# Fitting a Nanobody to a Rhodanese-Like Domain, Swap by Swap

The target is a rhodanese-like domain-containing protein from *Sporocytophaga*, and the binder is a nanobody. Residues are numbered sequentially along each chain shown.

Target sequence: MKLYLLFAFCLLTTTLFAQQPSPSGNANQDYKKLVQQLKKGEVYLIDVRTPEEYNEGNLEYSQNIDYKGGNFNDNLNKLDKKKPVYVYCRSGNRSGKSLDSLKALGFSKYYNIGGFENLKAEGMPVKKQ

Starting nanobody: QVKLQQSGGGLVQPGGSLRLSCAASESISKPVAPGWYRQAPGNQRELVATIFSDGYPVYADSVKGRFTISRDNAKNTVYLQMNNLEPGDTAVYYCNLLLKLGEGRYTDYWGQGTQVTVSS

Modelled complex:
């Protein structure tokens, strides 16, 4: 009975865009793996919101690279292209558009993981201001 | 089917200049970022330069100040002006045209490759 529900939940969560970080039927378990990778410096977590939004509260282990900033593409180009990049913003819209730049700059693994409030609700650690 | 035809390249002495061209067989409106890549023997293909739809160029650190990417949309052509060439610039150069199909979905078009050799 619960196996069907877990399977259906996993299918629903696979509608993420790009090369999905494959969240399992346990969302907290998937984000624990992401946090472990972040602690080890194996992946990037990029907040593409404005500095004002970022300073009001952001995900722990994130870096702010403002999508609307004049240096957005240069700032992305400084990142190690061998490392996977996870991008988020307020609603997932700016982070979705950011995939164009990541693709064009030669990154091979990049993922839009959506909006800040949803990620906080799913258990991603938050850095308070 | 879009095809990219490259021209330019060849043998040049250190300090010399070359200009690469890459023409698309069809008009392609609003590519995300035309670009140039290069691959030396035994290495992975690496980005050299790309020019975004707003005209903003991005360069690999190794070529900044020496190479200039530009495009002529009326001719469906992208250019790479290479100045002050060094032996380390020796590679096959590939042009790339990136089209967006949807969020996170893209199609790449690649040119056939042009040899650039810098040797005394």
């Amino acid at each position: 009975m619960k196996l069907y529900l877990l399977f259906a939940f996993c299918l629903l969560t696979t509608t993420l865009f790009a090369q999905q970080p494959s969240p399992s039927g346990n969302a907290n378990q998937d984000y624990k793996k992401l946090v472990q990778q972040l602690k080890k410096g194996e992946v990037y977590l990029i907040d593409v919101r404005t500095p004002e939004e970022y300073n009001e509260g952001n995900l722990e282990y994130s870096q702010n690279i403002d999508y609307k900033g004049g240096n957005f593409n240069d700032n992305l180009n400084k990142l190690d292209k061998k490392k996977p990049v996870y991008v988020y913003c307020r609603s997932g819209n700016r982070s979705g558009k950011s995939l164009d730049s990541l693709k064009a700059l030669g990154f091979s693994k990049y993922y839009n993981i959506g909006g800040f409030e949803n990620l906080k609700a799913e258990g991603m650690p938050v850095k308070k201001q | 089917q879009v095809k990219l035809q490259q021209s330019g390249g060849g043998l040049v002495q250190p300090g010399g200049s070359l200009r690469l061209s890459c023409a698309a067989s069809e008009s392609i409106s609003k590519p995300v970022a035309p670009g140039w890549y290069r691959q030396a023997p035994g290495n992975q293909r690496e980005l050299v330069a790309t020019i975004f739809s707003d005209g903003y160029p991005v360069y690999a650190d190794s070529v900044k100040g020496r190479f200039t990417i530009s495009r002529d949309n009326a001719k469906n052509t992208v250019y790479l002006q290479m100045n002050n060439l060094e032996p380390g610039d020796t590679a096959v150069y590939y042009c790339n045209l990136l089209l967006k199909l949807g969020e996170g979905r893209y199609t790449d078009y690649w040119g056939q490759g042009t040899q650039v050799t810098v040797s005394s």

Every structure and every binding effect described here was computed, not measured, and any of them could be wrong.

## 1. Gly104 to Pro, Tyr106 to Asn

The starting design was the first incumbent. Both swaps fell in its CDR3. Gly104 made only slight contact with the target's Leu99. Tyr106 did much more: its side chain hydrogen-bonded to the backbone of the target's Leu99 and Asp100 and to Asp100 itself, and it lay against Asp100 and Lys103.

The variant was predicted to bind far worse, so the incumbent stayed. The model could not place it reliably on the target, leaving no new contacts to read. Asparagine is much smaller than tyrosine and has no ring, which may have cost contact, but the proline could equally have been at fault.

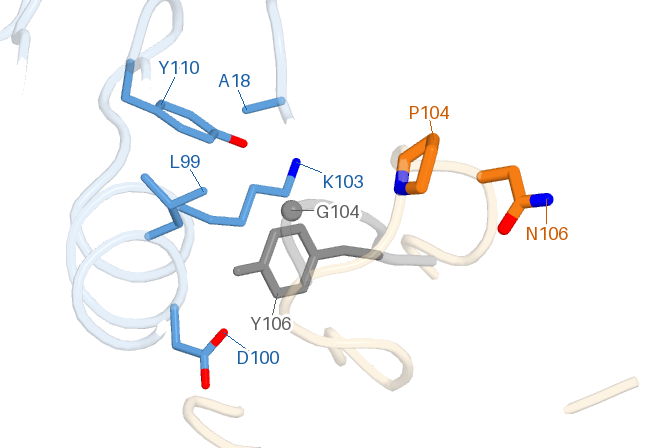
Gly104 to Pro and Tyr106 to Asn, modelled on the incumbent's pose, with old side chains in gray, new ones in orange, and the target's Leu99, Asp100, Lys103 and Tyr110 among the residues in blue. Each close-up shows one of several predicted models, with close polar atoms joined by dashes; the discussion ignores those that don't recur across predictions.

## 2. Glu103 to Trp, Tyr106 to Arg

Again both positions were in CDR3. In the incumbent, Glu103 sat against the target's Gly96 and hydrogen-bonded to its Asn112, while Tyr106 made the contacts with Leu99, Asp100 and Lys103 described above.

This pair strongly underperformed in silico, and the incumbent was kept. No dependable placement emerged. Tryptophan is bulky and lacks glutamate's charge, so it is a poor stand-in for a residue beside a small glycine and a polar asparagine. That is an inference, and the two swaps cannot be separated.

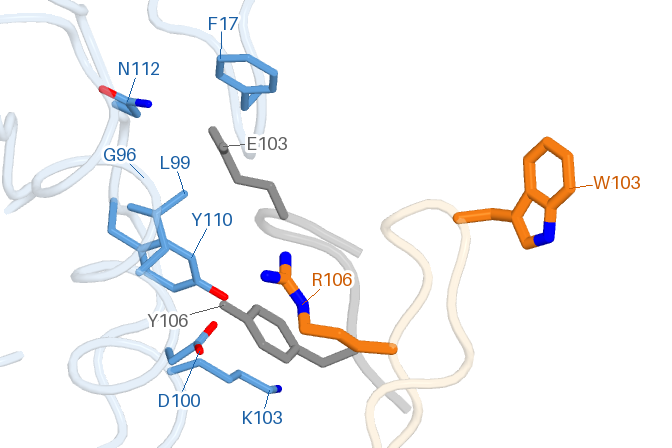
Glu103 to Trp and Tyr106 to Arg, modelled on the incumbent's pose, near the target's Gly96, Asp100, Lys103 and Asn112.

## 3. Thr50 to Ile, Tyr56 to Arg, Leu98 to Met, Tyr106 to Asp

This variant changed two CDR2 and two CDR3 residues. Thr50 grazed the target's Ala104 and Leu105. Tyr56 hydrogen-bonded to the target's Asp74 and lay against it. Leu98 covered Lys103 and Ala104, and Tyr106 held its usual place around Asp100.

The four together were predicted to impair binding severely, so nothing was carried forward. The predicted placement was again unreliable. One plausible contributor is Asp106, which would bring a negative charge towards the target's own Asp100, though any of the other three could have mattered.

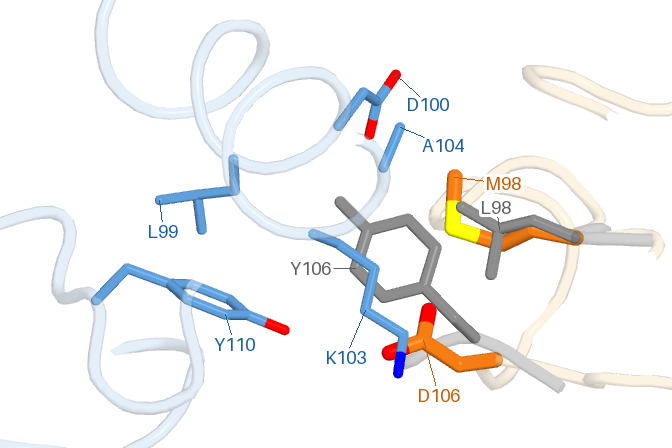
Leu98 to Met and Tyr106 to Asp, modelled on the incumbent's pose, near the target's Leu99, Asp100, Lys103 and Ala104.

## 4. Phe52 to Trp, Tyr106 to Leu

Phe52, in CDR2, nestled among the target's Asn73, Ser101, Ala104 and Leu105. Tyr106 was swapped alongside it, this time for a greasy residue without a ring or a hydroxyl.

Predicted binding was greatly reduced, and the incumbent remained the starting design. The model offered no trustworthy arrangement at the interface. Tryptophan is larger than phenylalanine and may not have fitted the same space, but the loss of Tyr106 is an equally open explanation.

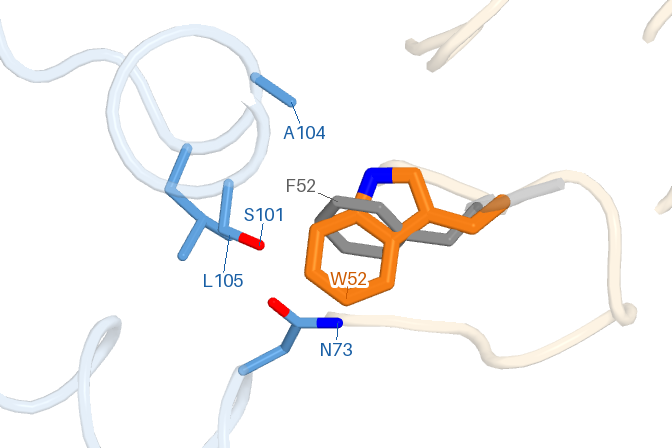
Phe52 to Trp, modelled on the incumbent's pose, near the target's Asn73, Ser101, Ala104 and Leu105.

## 5. Tyr56 to Asn, Thr107 to Leu

Here Tyr56 in CDR2 was changed again, along with Thr107 in CDR3. Tyr56 had its hydrogen bond and packing contact with the target's Asp74; Thr107 had no lasting contact with the target.

The variant outperformed the incumbent in silico and replaced it, so Asn56 and Leu107 were carried forward. Neither new residue held a steady contact with the target, and the binder shifted slightly in its predicted position. The contacts therefore don't explain the gain, and the two swaps share whatever credit is due.

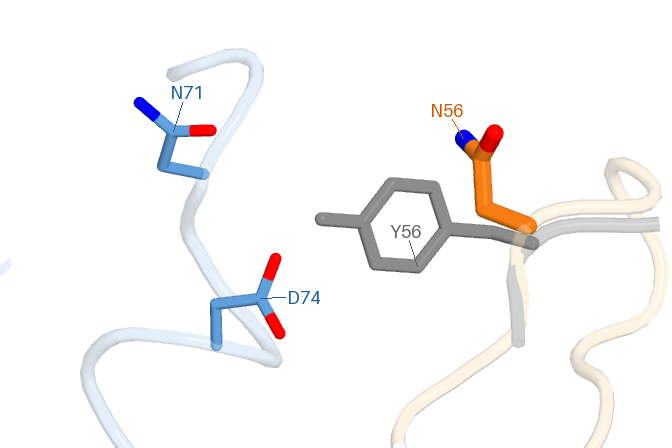
Tyr56 to Asn, with the target's Asn71 and Asp74.

## 6. Pro34 to Met

Pro34 sat in CDR1 and had no steady contact with the target. This swap was made alone.

It was predicted to improve binding, and Met34 joined the incumbent. Methionine did not reach the target either, so any benefit must be indirect. Proline restricts the backbone and methionine does not, so the swap may have let the loop settle more comfortably, though the contacts cannot confirm it.

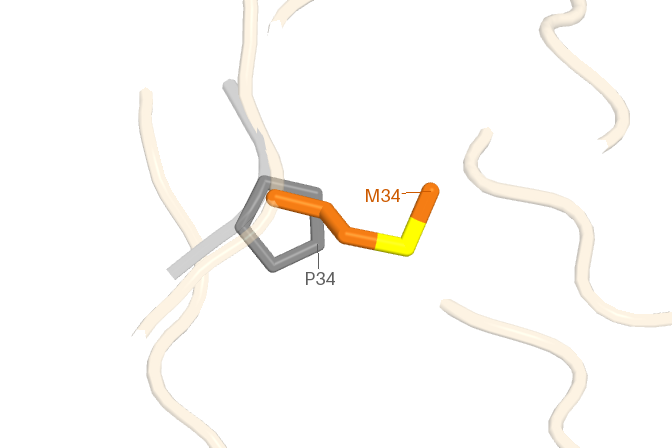
Pro34 to Met in the binder's CDR1, with no target residue close enough to be drawn.

## 7. Phe52 to Tyr

This single swap added a hydroxyl to Phe52, the CDR2 residue set among the target's Asn73, Ser101, Ala104 and Leu105.

Predicted binding was reduced, and the incumbent kept its phenylalanine. Tyr52 still lay against Asn73, Ser101 and Ala104, and its side chain gained a hydrogen bond to the backbone of Ser101. It lost its contact with Leu105, however, and the binder's Tyr37 lost a hydrogen bond to the backbone of the target's Ala104. The binder's Tyr106 picked up a contact with the target's Tyr110. A likely reading is that a polar hydroxyl suited this partly greasy site less well than a plain ring.

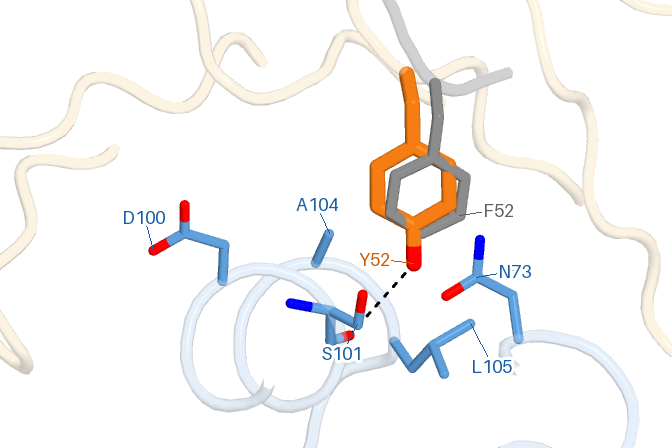
Phe52 to Tyr, with the target's Asn73, Ser101, Ala104 and Leu105.

## 8. Tyr106 to Phe

This was the reverse experiment: one hydroxyl removed from CDR3. In the incumbent, Tyr106 hydrogen-bonded to the target's Asp100, both backbone and side chain, and lay against Asp100 and Lys103.

Predicted binding was essentially unchanged, so the incumbent stayed as it was. Phe106 gave up the hydrogen bonds but rested against Leu99, Asp100, Lys103 and Tyr110. The wider packing may have made up for the lost polar contacts, which would suggest that the aromatic ring matters more here than the hydroxyl.

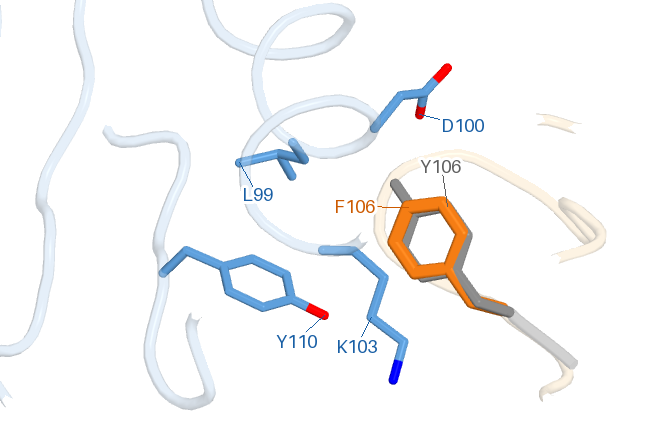
Tyr106 to Phe, with the target's Leu99, Asp100, Lys103 and Tyr110.

## 9. Pro31 to Tyr, Thr50 to Pro, Asn56 to Asp, Pro57 to Thr

One CDR1 and three CDR2 residues changed together. Pro31 had no steady contact with the target. Thr50 brushed its Ala104 and Leu105, Asn56 now hydrogen-bonded to its Asn73, and Pro57 lightly met its Asp74.

The combination was predicted to stabilize the complex, and all four swaps entered the incumbent. At the changed positions, the contacts hardly differed: Asp56 kept the hydrogen bond to Asn73, and the rest touched as little as before. The pose shifted, though. Tyr106 gained the target's Tyr110, while Val32 lost its packing against Asp100, Tyr37 its hydrogen bond to the backbone of Ala104, and Tyr59 a hydrogen bond from its own backbone to Asn77. This tally doesn't account for the improvement, and no one swap can claim it.

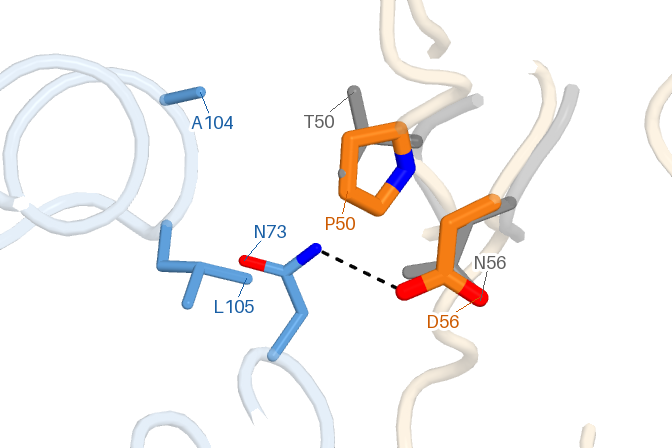
Thr50 to Pro and Asn56 to Asp, with the target's Asn73, Ala104 and Leu105.

## 10. Tyr106 to Arg

Arginine returned at position 106, now alone. The incumbent's Tyr106 hydrogen-bonded to the backbone of the target's Leu99 and Asp100 and to Asp100 itself, and lay against Asp100, Lys103 and Tyr110.

The swap was predicted to impair binding badly, and Tyr106 was retained. Arg106 did form a salt bridge with Asp100 and touched Leu99 and Lys103. Val32 and Tyr37 also regained contacts with Asp100 and the Ala104 backbone. But the pose shifted, and Glu103 lost both Gly96 and Asn112. The new salt bridge apparently did not compensate for the missing aromatic ring.

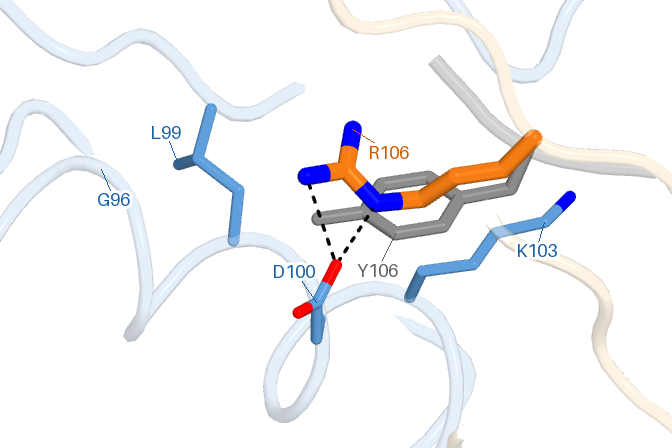
Tyr106 to Arg, with the old binder laid onto the new pose, near the target's Gly96, Leu99, Asp100 and Lys103.

## 11. Pro50 to Ile, Phe52 to Thr, Glu103 to Thr, Tyr106 to Gln

This variant altered four positions at the interface. Pro50 touched the target's Ala104 and Leu105 only lightly, but Phe52, Glu103 and Tyr106 all made substantial contacts, with Glu103 reaching Gly96 and Asn112.

It fell far short of the incumbent in silico, and none of the four was kept. The model could not settle on a believable placement. Two aromatic rings and a negative charge had gone at once, so a broad loss of contact is a reasonable guess, but not one that singles out a culprit.

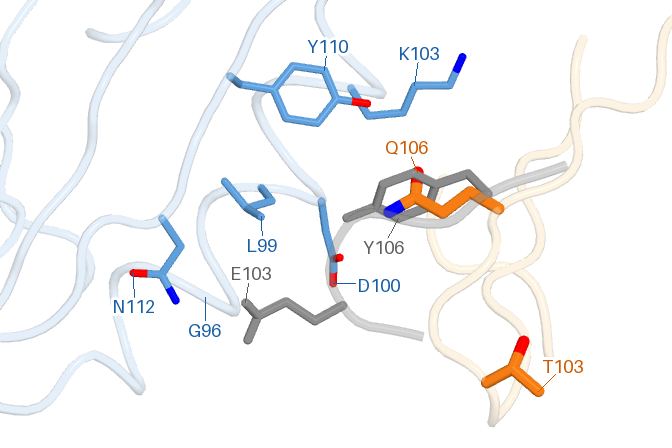
Glu103 to Thr and Tyr106 to Gln, modelled on the incumbent's pose, near the target's Gly96, Asp100, Lys103 and Asn112.

## 12. Pro50 to Gln, Asp56 to Asn, Leu98 to Tyr, Tyr106 to Ile

Besides Pro50 and Tyr106, this variant changed Asp56, hydrogen-bonded to the target's Asn73, and Leu98, which covered Lys103 and Ala104.

The complex was predicted to be strongly destabilized, and the incumbent held. The binder now sat in a different place. Gln50 packed against Asn112 and hydrogen-bonded to its backbone and side chain, Tyr98 met Tyr111 and Asn112, Ile106 lay against Asp30 and Leu34, and Asn56 only grazed Ser91, all on the target. These new contacts evidently did not make up for the old site, though they don't show which swap moved the binder.

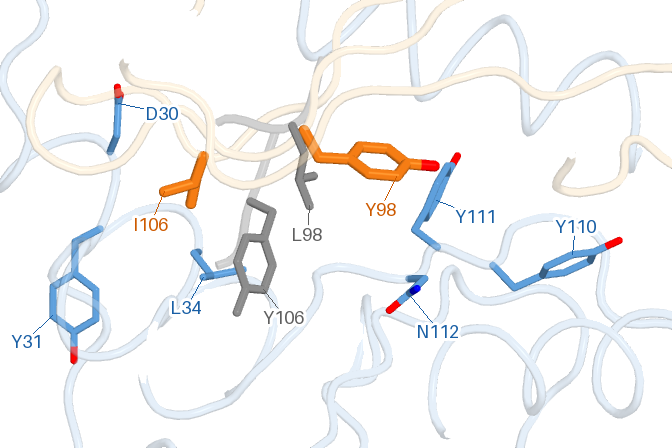
Leu98 to Tyr and Tyr106 to Ile, with the old binder laid onto the new pose, near the target's Asp30, Leu34, Tyr111 and Asn112.

## 13. Gly104 to Leu

Gly104, in CDR3, lightly touched the target's Leu99 and Tyr110. This swap gave it a greasy side chain, with nothing else changed.

Predicted binding was reduced, and the glycine stayed. Leu104 did pack against Leu99 and Tyr110, and Val32 regained Asp100. In exchange, Glu103 lost its contact with Gly96 and Tyr106 lost Tyr110. The added bulk probably crowded its neighbors.

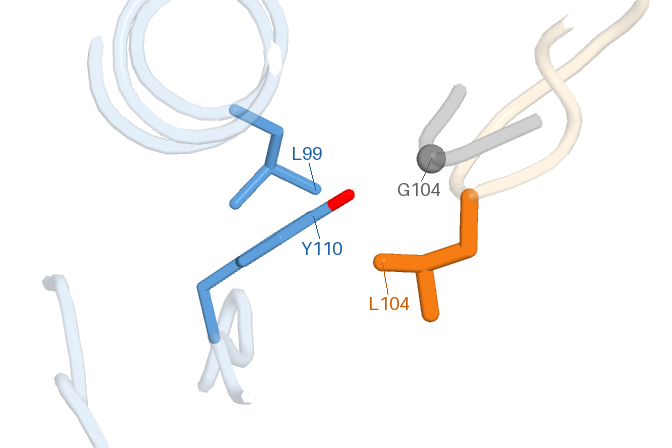
Gly104 to Leu, with the target's Leu99 and Tyr110.

## 14. Asp56 to Ile, Gly104 to Phe

A larger residue was then tried at 104, together with a change to Asp56 and its hydrogen bond to the target's Asn73.

This variant strongly underperformed in silico, leaving the incumbent in place. Phe104 packed against Leu99, but the same two neighboring contacts disappeared: Glu103 with Gly96, and Tyr106 with Tyr110. Ile56, which cannot hydrogen-bond through its side chain, only skimmed Asn73. Bulk at 104 and lost polarity at 56 may both have contributed.

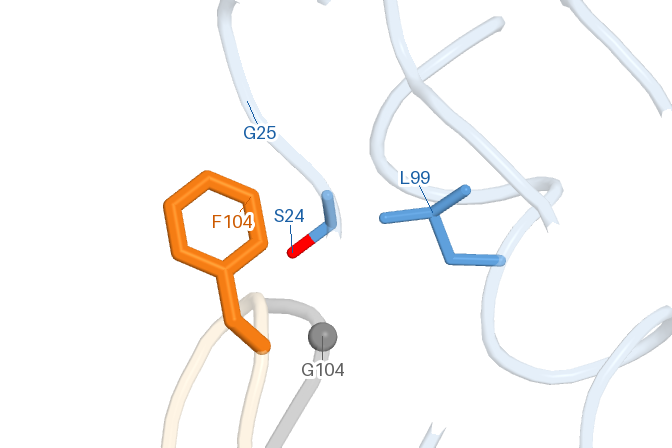
Gly104 to Phe, with the old binder laid onto the new pose, near the target's Ser24, Gly25 and Leu99.

## 15. Phe52 to Tyr, Asp56 to Glu, Glu103 to Asp, Tyr106 to Asp

Two of these swaps, at 56 and 103, kept the charge and changed only the side chain's length. The other two altered the aromatic residues Phe52 and Tyr106. All four incumbent residues contacted the target.

Predicted binding dropped sharply, and the incumbent was unchanged. No reliable pose came out of the modelling. Asp106 would again have put a negative charge close to the target's Asp100, a likely but unproven part of the loss.

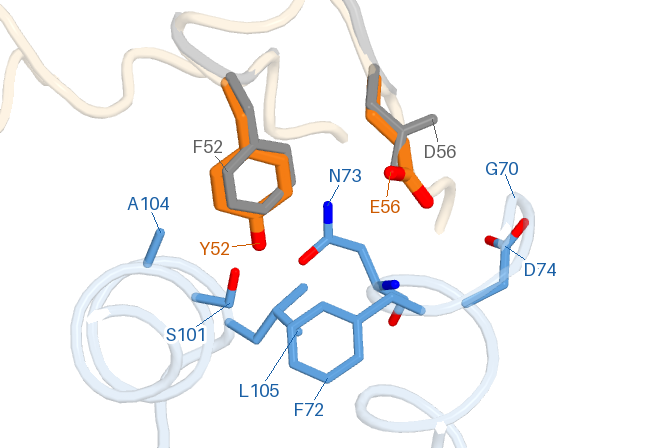
Phe52 to Tyr and Asp56 to Glu, modelled on the incumbent's pose, near the target's Asn73, Asp74, Ala104 and Leu105.

## 16. Val32 to Ile, Thr57 to Asn, Val58 to Thr, Tyr106 to Asn

Val32 and Thr57 made only light contact, with the target's Asp100 and Asp74 respectively. Val58 was better buried, against Asn73, Asp74, Asn77 and Leu105, and Tyr106 kept its full set of contacts.

The variant was predicted to bind far worse than the incumbent, which stayed. Ile32 packed more fully on Asp100, and Asn57 changed little. Thr58 swapped its packing for a hydrogen bond to Asp74, Asn106 kept only Lys103, and Glu103 lost Gly96 and Asn112. Smaller or more polar side chains at 58 and 106 probably covered less of the target, but their shares can't be divided.

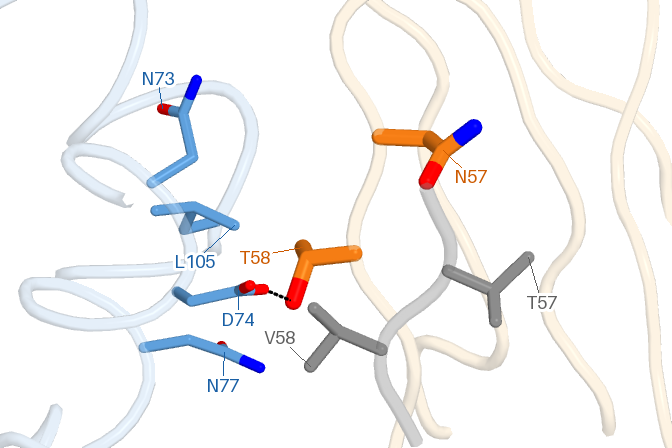
Thr57 to Asn and Val58 to Thr, with the target's Asn73, Asp74, Asn77 and Leu105.

## 17. Val32 to Tyr, Tyr59 to Trp, Tyr106 to Phe, Asp108 to Glu

Val32 and Tyr59 had slight contacts with the target's Asp100 and Asn77. Tyr106 was central, and Asp108 formed a salt bridge with Lys103.

Despite its conservative look, the set was predicted to impair binding severely, and the incumbent stood. Tyr32 packed on Asp100 and Ala104, Trp59 hydrogen-bonded to Asn77 through its backbone, Phe106 kept Asp100 and Lys103, and Glu108 preserved the salt bridge. Gly104's backbone also gained a hydrogen bond to Asp100, and Arg105 a contact with Gln20. But the pose shifted, costing Phe52 its contact with Ser101 and Glu103 its hydrogen bond to Asn112. Since Phe106 alone had been neutral, the fault probably lies with the other swaps or the combination.

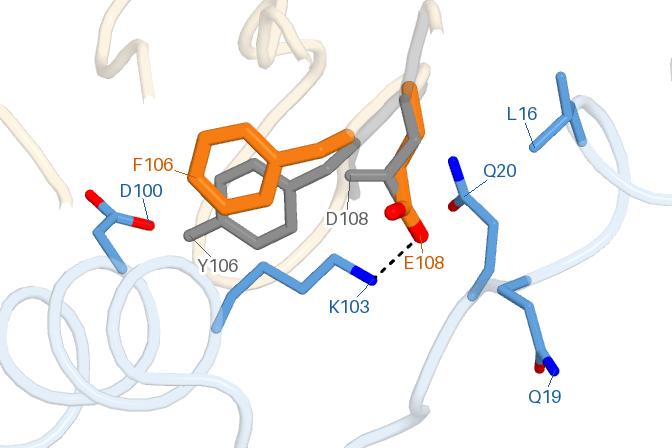
Tyr106 to Phe and Asp108 to Glu, with the old binder laid onto the new pose, near the target's Gln20, Asp100 and Lys103.

## The final design

The overall best was the variant from trial 9, carrying Tyr31, Met34, Pro50, Asp56, Thr57 and Leu107. It was predicted to bind far better than the starting design, with a confidently modelled interface.

Final nanobody: QVKLQQSGGGLVQPGGSLRLSCAASESISKYVAMGWYRQAPGNQRELVAPIFSDGDTVYADSVKGRFTISRDNAKNTVYLQMNNLEPGDTAVYYCNLLLKLGEGRYLDYWGQGTQVTVSS

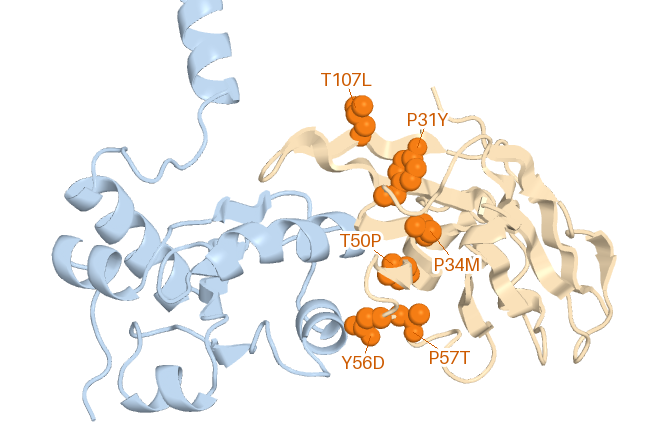
The whole final complex, with the target in pale blue, the binder in pale orange, and the side chains that differ from the start as orange spheres.

## What this target wants from a binder

The predictions favor an aromatic ring at position 106, beside the target's Leu99, Asp100 and Lys103. Tyrosine and phenylalanine scored alike when swapped singly, while arginine alone was much worse. Asparagine, aspartate, leucine, isoleucine and glutamine appeared only in poor combinations, so the case against them is weaker.

At 52, they favor phenylalanine, against Asn73, Ser101, Ala104 and Leu105; tyrosine alone was worse. At 104, they favor glycine: leucine alone was worse, and proline and phenylalanine appeared only in variants that did much worse. Bulk there is best avoided.

Other positions look important from their contacts but were never tested alone. Glu103 meets Gly96 and Asn112, and Val58 and Leu98 offer greasy cover. Lys100 pairs with the target's Asp100, and Asp108 with its Lys103. Keeping these side chains, and their charges, is the cautious choice. At 56, a small polar residue that can reach Asn73 sits in the best design, though its own effect is unproven.

Finally, residues that never touch the target can still matter: Met34 improved the prediction by itself. New contacts are no guarantee either, since several variants gained them and still scored worse when the pose moved or neighboring contacts were lost.